Substitutions in a nanobody against a bacterial BRCT domain

The target was a bacterial BRCT domain-containing protein, with the sequence: MAGKTFVLSGALESMGRQEATEKIEALGGKVSGSVSKKTDFLLSGEKSGSKYTKAQELGIAIIDEDAFLALVTGGGFDL

Its site ran from an acidic patch at Asp64 and Asp66, across Phe41 and the Ile60–Ile63 segment, to the tail at Phe77–Leu79, with Tyr52 and the Ser44–Ser48 stretch alongside.

The binder, a nanobody, started as: QVQLQESGGGLVQPGGSLRLSCAASGSISNVINEGWYRQTPGNQRELVATILNNGRIWYADSLKGRFTISRENAENTVYLQMNSLKPEDTAIYYCKYAYGGEDGYLEKYWGQGTQVTVSS

Structure prediction before any mutation:
């Protein structure tokens, strides 16, 4: 996750946005408020709105909460 | 509405192989990711492998390259090839699709589960 930029969108079931941000930052990533071509991942919760649409338009990789949890607990996925 | 049909599970000896299939019905256009999860009694469901919307593939590190996920686009079917099976791979395997609906809503669908049993 080191050097990767995430944008959070929508509501997660297992944690709040602050907890998600802390987990990302603990693994060397960063969280941005808006989707751009420099965004590596959109973490999409249930009601992601316009951020999801922009990520699709820009070809940004999108992960859901289940995939995110695997990244932060497993530590063995190659980003 | 998307429905998922899993197949390919069963009983196999240690060291054996199985290929799981997950066919999605309906029109799917904005796939976010497709993947396989597994669950053993008393434990949470865990990710085995997933294909992301950009084609990148993630595997759980604990599988050490024994499993391969692939997708057949023409039939909206995702496969999990499982080789060198071990008793600890015994679980119910679920396929999952996540895709974006209109207005950016995330929609998730799970298969019914297929039992894989690795026993001598």
């Amino acid at each position: 996750m080191a050097g990767k930029t995430f944008v959070l969108s929508g509501a997660l079931e297992s944690m709040g946005r602050q907890e998600a941000t802390e987990k990302i930052e603990a693994l060397g990533g960063k969280v941005s408020g808006s989707v751009s071509k420099k965004t590596d991942f959109l973490l999409s919760g249930e009601k992601s709105g316009s951020k999801y649409t922009k990520a699709q338009e820009l070809g940004i990789a999108i992960i859901d909460e289940d995939a995110f949890l695997a990244l932060v607990t497993g530590g063995g996925f190659d980003l | 509405q998307v429905q998922l049909q899993e197949s390919g599970g069963g009983l196999v000896q240690p060291g054996g192989s199985l290929r799981l299939s997950c066919a999605a019905s309906g029109s799917i256009s904005n796939v976010i990711n497709e993947g396989w999860y597994r669950q053993t009694p008393g434990n949470q469901r865990e990710l085995v492998a997933t294909i992301l919307n950009n084609g990148r593939i993630w595997y759980a590190d604990s599988l050490k390259g024994r499993f391969t996920i692939s997708r057949e686009n023409a039939e909206n079917t995702v496969y999990l090839q499982m080789n060198s099976l071990k008793p600890e791979d015994t679980a119910i395997y679920y396929c999952k699709y996540a895709y974006g609906g209109e207005d950016g809503y995330l929609e998730k669908y799970w298969g019914q589960g297929t039992q894989v049993t690795v026993s001598s």

All structures were predicted, and every judgment of binding was computed from them rather than measured. Numbering is sequential along each chain, not by an antibody scheme, and residues are the binder's unless assigned to the target. Each mutant was built on and compared with the best design so far, the template.

1. Leu52Ile/Asn53Met/Arg56Tyr/Gly104Val mainly altered CDR2. Leu52 had packed on target Ile63, Asn53 and Arg56 had hydrogen-bonded to the target's backbone, and Gly104 had grazed target Ser48. The mutant was predicted to be less able to bind. It had no reliable pose, though lost backbone hydrogen bonds were a plausible cause.

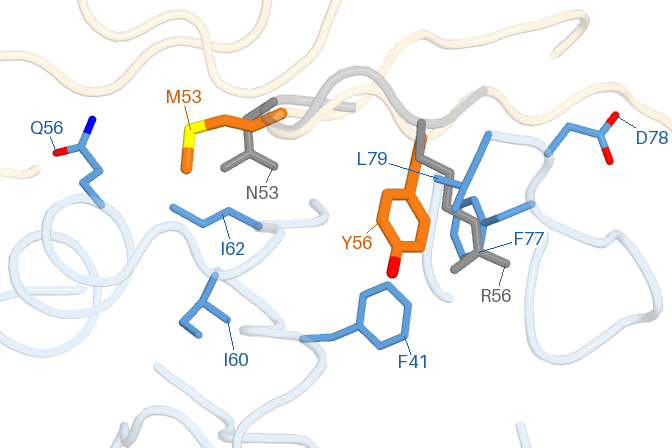
Arg56Tyr and Asn53Met near target Ile60, Ile62 and Leu79, with old side chains gray, new ones orange and target residues blue. Only one of the repeated predictions is pictured each time, with dashes for its possible hydrogen bonds; the text follows the consensus of the predictions, so the two can differ.

2. Gly104Ala/Leu106Gly changed CDR3, where Leu106 had packed on target Gly45 and made a backbone hydrogen bond with target Glu46. With these substitutions, the target was expected to be held about equally tightly. Gly106 kept little contact, but Ala104 paired with the backbone of target Lys47, perhaps compensating.

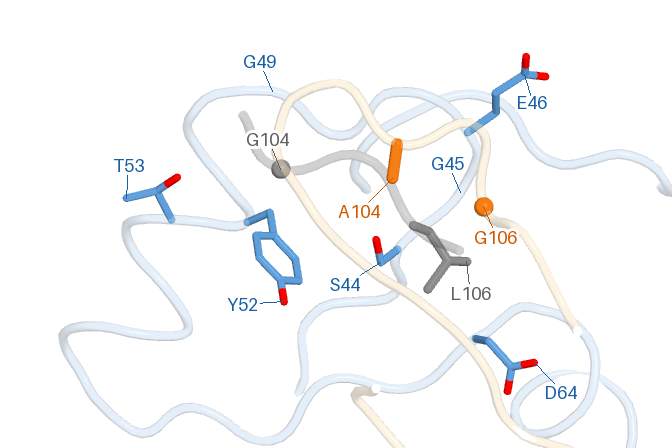
Leu106Gly and Gly104Ala near target Gly45, Glu46 and Gly49.

3. Gly101Asp/Leu106Arg replaced that leucine and a CDR3 glycine with no steady contact. Predicted recognition was intact. Arg106 formed a salt bridge with target Asp64, and Asp101 brushed target Tyr52. Arg56 and Trp58 lost contacts with the target's tail, which may have offset the bridge.

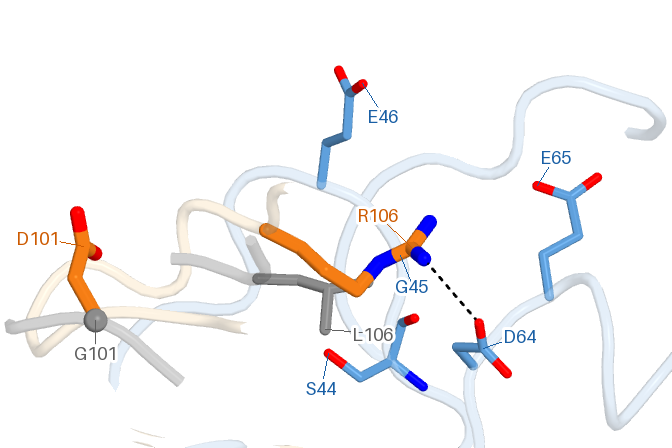
Leu106Arg and Gly101Asp with target Ser44, Glu46 and Asp64.

4. Asn30Asp/Gly100Asp put acids at CDR1 Asn30, which had grazed target Tyr52 and Gln56, and at Gly100, whose backbone had hydrogen-bonded to that tyrosine. The model left this mutant far less able to bind. No dependable pose emerged; added negative charge may have suited this largely acidic site poorly.

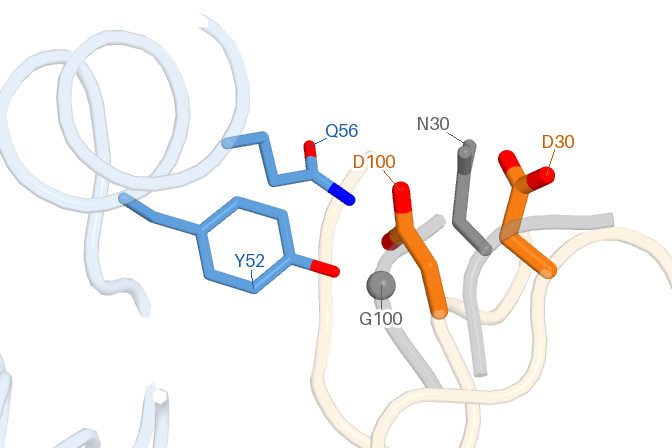
Gly100Asp and Asn30Asp beside target Tyr52 and Gln56.

5. Gly104Asn/Leu106Lys changed the two residues lying along the target's Gly45–Gly49 loop. The predicted hold on the target was about the same. Lys106 formed a salt bridge with target Glu13, while Asn104 made no lasting contact. Position 106 thus seemed to tolerate quite different side chains.

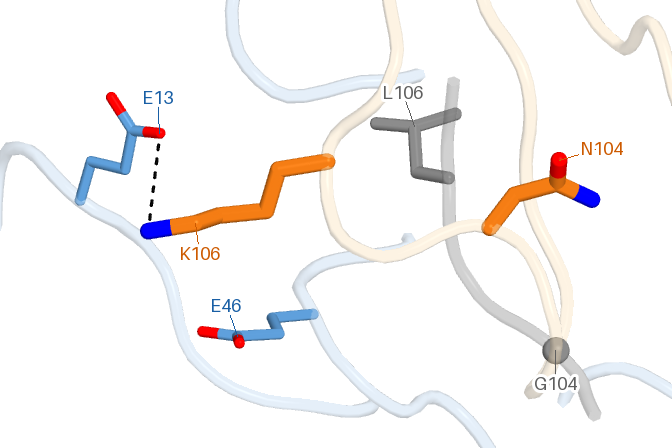
Leu106Lys and Gly104Asn with target Glu13 and Glu46, the old binder laid onto the new pose.

6. Asn53Ser/Arg56Phe replaced the side chains that had hydrogen-bonded to the target's backbone, Asn53 at Ile60 and Ile62, and Arg56 at Asp78 and Leu79. Computed recognition was poorer, and the pose was uncertain. Serine may have been too short to stand in for asparagine, and a phenyl ring lacks arginine's hydrogen-bond donors.

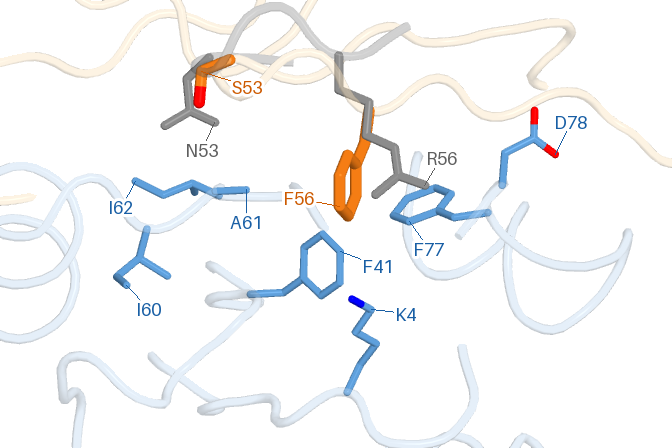
Arg56Phe and Asn53Ser near target Phe41, Ile60, Ile62 and Asp78.

7. Ile32Asn/Asn53Thr changed Asn53 along with CDR1 Ile32, which had packed on target Tyr52 and Ile62. The mutant was predicted to be far less able to bind and could not be placed reliably. It probably sacrificed both hydrophobic packing and the amide's hydrogen bonds.

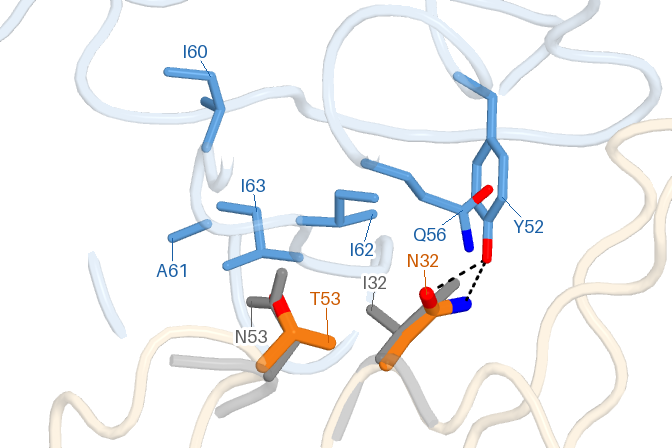
Asn53Thr and Ile32Asn near target Tyr52, Ile60 and Ile62.

8. Asn33Leu/Trp58Leu/Tyr105Phe/Lys108Arg touched all three CDRs. Asn33 had hydrogen-bonded to target Asp64, and Trp58 had lain against target Phe41, Ile63, Leu71, Phe77 and Leu79. Tyr105 had packed on target Lys47, and Lys108 had formed a salt bridge with target Asp66. The target was expected to be held more tightly, and this became the template. Leu33 packed on target Ile63 and Asp64, Leu58 retained only target Leu79, and Phe105 stayed on target Lys47. Arg108 bridged both target Glu13 and Asp66. The added packing and the guanidinium's wider reach may have helped, but no substitution was tested alone.

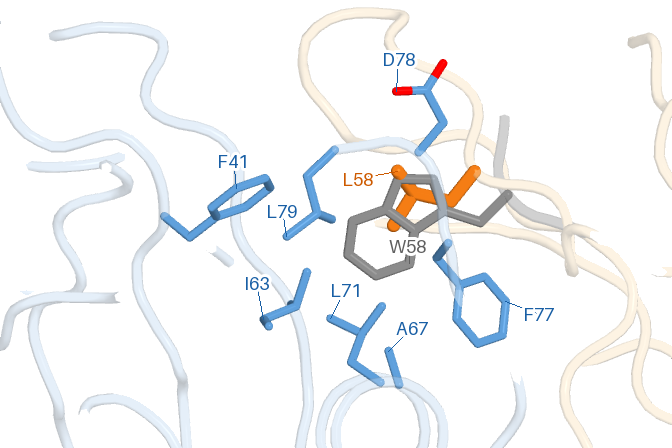
Trp58Leu among target Phe41, Ile63, Leu71, Phe77 and Leu79.

9. Arg56Val/Leu106Asn replaced Arg56, still bonded to target Leu79, and Leu106, now resting on target Ser44 and Asp64. Predicted recognition was poorer. Both new residues made only glancing contact, and Leu33 lost its packing. Given the earlier tolerance at 106, losing the arginine was the likelier cause.

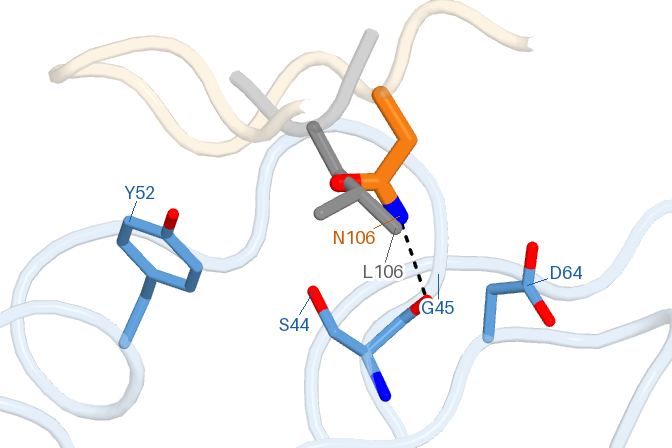
Leu106Asn near target Ser44, Gly45 and Asp64.

10. Glu34Thr/Gly100Thr changed a CDR1 glutamate with no steady contact and a glycine that now only brushed target Tyr52. The mutant was computed to be better able to bind and became the template. Thr100 hydrogen-bonded to that tyrosine, and Gly104 gained a backbone bond to target Ser48, although Asn30 lost hydrogen bonds it had picked up earlier. A neutral hydroxyl may have suited position 100 better than aspartate. Thr34 made no steady contact, but removing an acid could also have helped.

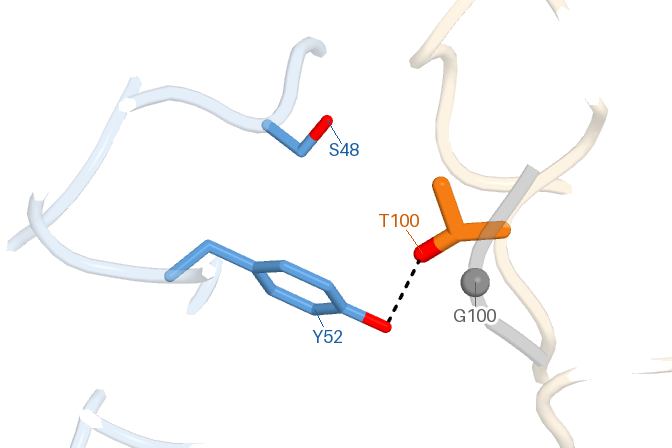
Gly100Thr beside target Ser48 and Tyr52.

11. Val31Ile/Tyr99Gln changed residues in CDR1 and CDR3 that had no steady contact with the target. The predicted hold was tighter, and both substitutions entered the template. Neither new side chain engaged the target, so the contacts did not explain the gain.

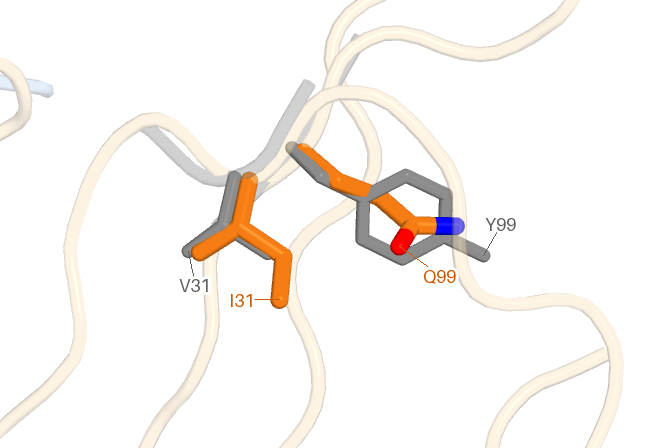
Val31Ile and Tyr99Gln, with no target residue close enough to be drawn.

12. Leu33Ile/Lys96Met altered Leu33, packed on target Ile63 and Asp64, and CDR3 Lys96, salt-bridged to target Asp64 and Asp66. Modelled recognition was far poorer, with no trustworthy pose. Methionine could not pair with the acids, and isoleucine's branching may have disturbed the packing too.

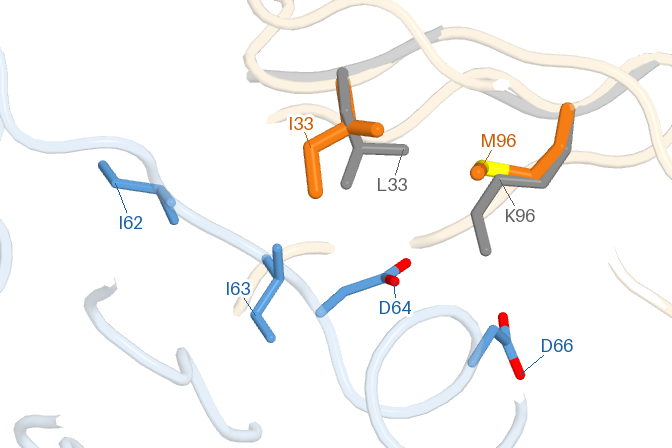
Leu33Ile and Lys96Met near target Ile63, Asp64 and Asp66, laid onto the template's pose.

13. Tyr59Leu/Lys96Thr changed the same lysine and a CDR2 tyrosine that had skimmed the target's tail. The mutant was predicted to be less able to bind. Leu59 remained peripheral, Thr96 made no steady contact, and Leu33 and Tyr37 lost their packing. Arg108 picked up a salt bridge to target Asp64, apparently too little to replace the lysine.

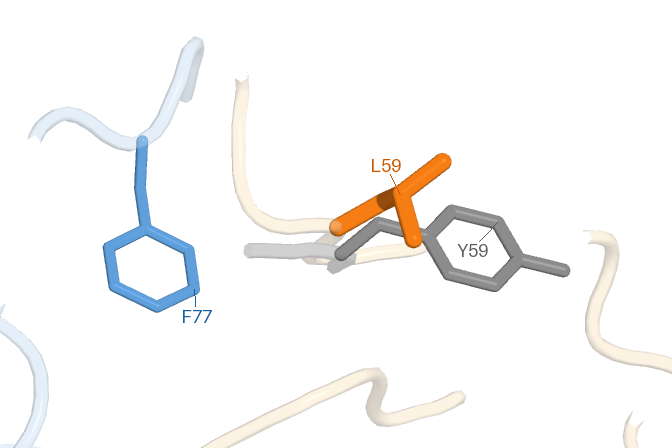
Tyr59Leu beside target Phe77.

14. Leu58Thr/Gly104His replaced Leu58, packed on target Leu79, and Gly104, whose backbone had bonded to target Ser48. The target was expected to be held far more weakly, and the pose was unresolved. Threonine may have offered too little hydrophobic surface, or histidine may have crowded the loop, although alanine and asparagine had been tolerated at 104 in the starting design.

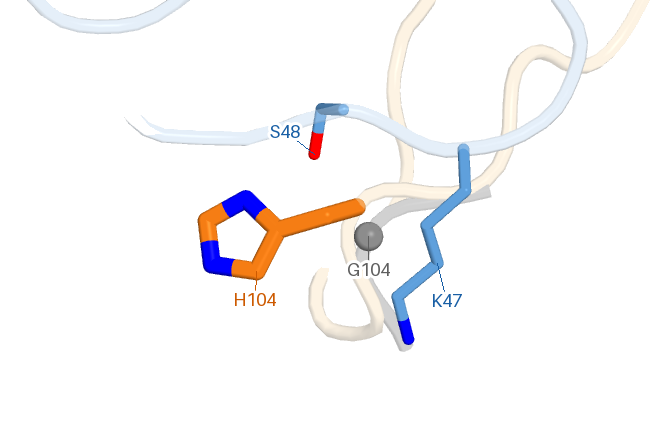
Gly104His near target Lys47 and Ser48, laid onto the template's pose.

15. Leu52Thr/Leu58Ala/Leu106Ile/Arg108Pro changed the leucines lying on target Phe41 and Ile63, Leu79, and Glu46, respectively, and the arginine bridging target Glu13 and Asp66. Predicted recognition was far poorer, and no convincing pose was found. Reduced hydrophobic cover, lost salt bridges and proline's backbone constraint could each have contributed.

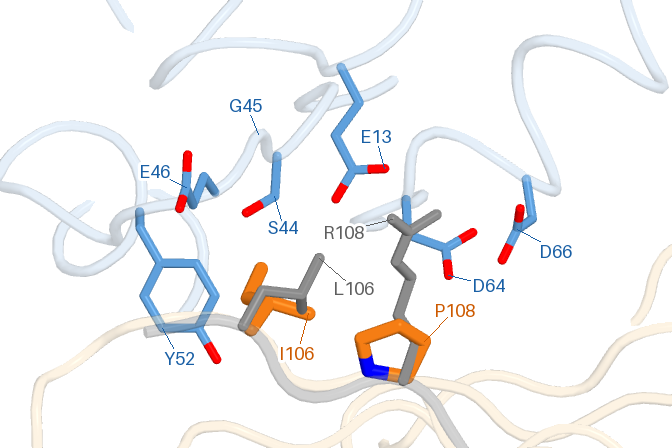
Leu106Ile and Arg108Pro near target Glu13, Glu46 and Asp66, laid onto the template's pose.

16. Asn30His/Arg56Ile changed Asn30, again only grazing target Tyr52, and Arg56, which had packed on target Phe41 and Leu79 and bonded to the latter's backbone. The mutant was computed to be far less able to bind. His30 made no steady contact, and Ile56 merely brushed target Ala61. Arginine's length and hydrogen bonding probably outweighed its closeness to the like charge of target Lys4.

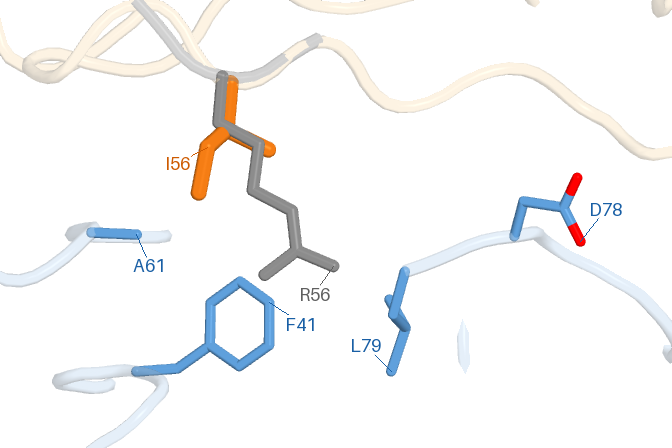
Arg56Ile near target Phe41, Ala61 and Leu79.

The best design was mutant 11, carrying Val31Ile/Asn33Leu/Glu34Thr/Trp58Leu/Tyr99Gln/Gly100Thr/Tyr105Phe/Lys108Arg. It had a confidently modelled interface and was predicted to bind far better than the start.

Its sequence was: QVQLQESGGGLVQPGGSLRLSCAASGSISNIILTGWYRQTPGNQRELVATILNNGRILYADSLKGRFTISRENAENTVYLQMNSLKPEDTAIYYCKYAQTGEDGFLERYWGQGTQVTVSS

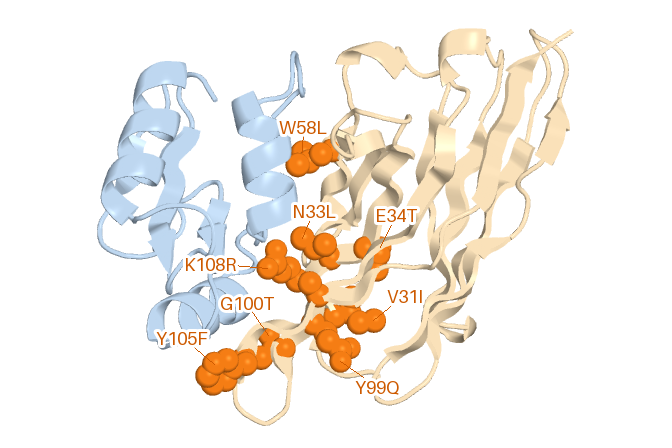
The final complex, with the target pale blue, the binder pale orange and side chains differing from the start as orange spheres.

The predictions favored positive side chains, Lys96 and Arg108, against the target's Glu13, Asp64 and Asp66. They favored Asn53 and Arg56 as hydrogen-bonding partners for exposed target backbone, and leucines at 33, 52 and 58 over target Phe41, Ile63 and Leu79, with framework Leu47 on target Phe77. Target Tyr52 was best served by hydrophobic Ile32 and the hydroxyl of Thr100. Position 106 appeared permissive, probably because its backbone could supply the contact. Although substitutions were only tested in groups, the predictions argued against replacing Asn53, Arg56 or Lys96, shrinking residue 58 below leucine, or placing acids at 30 and 100 together.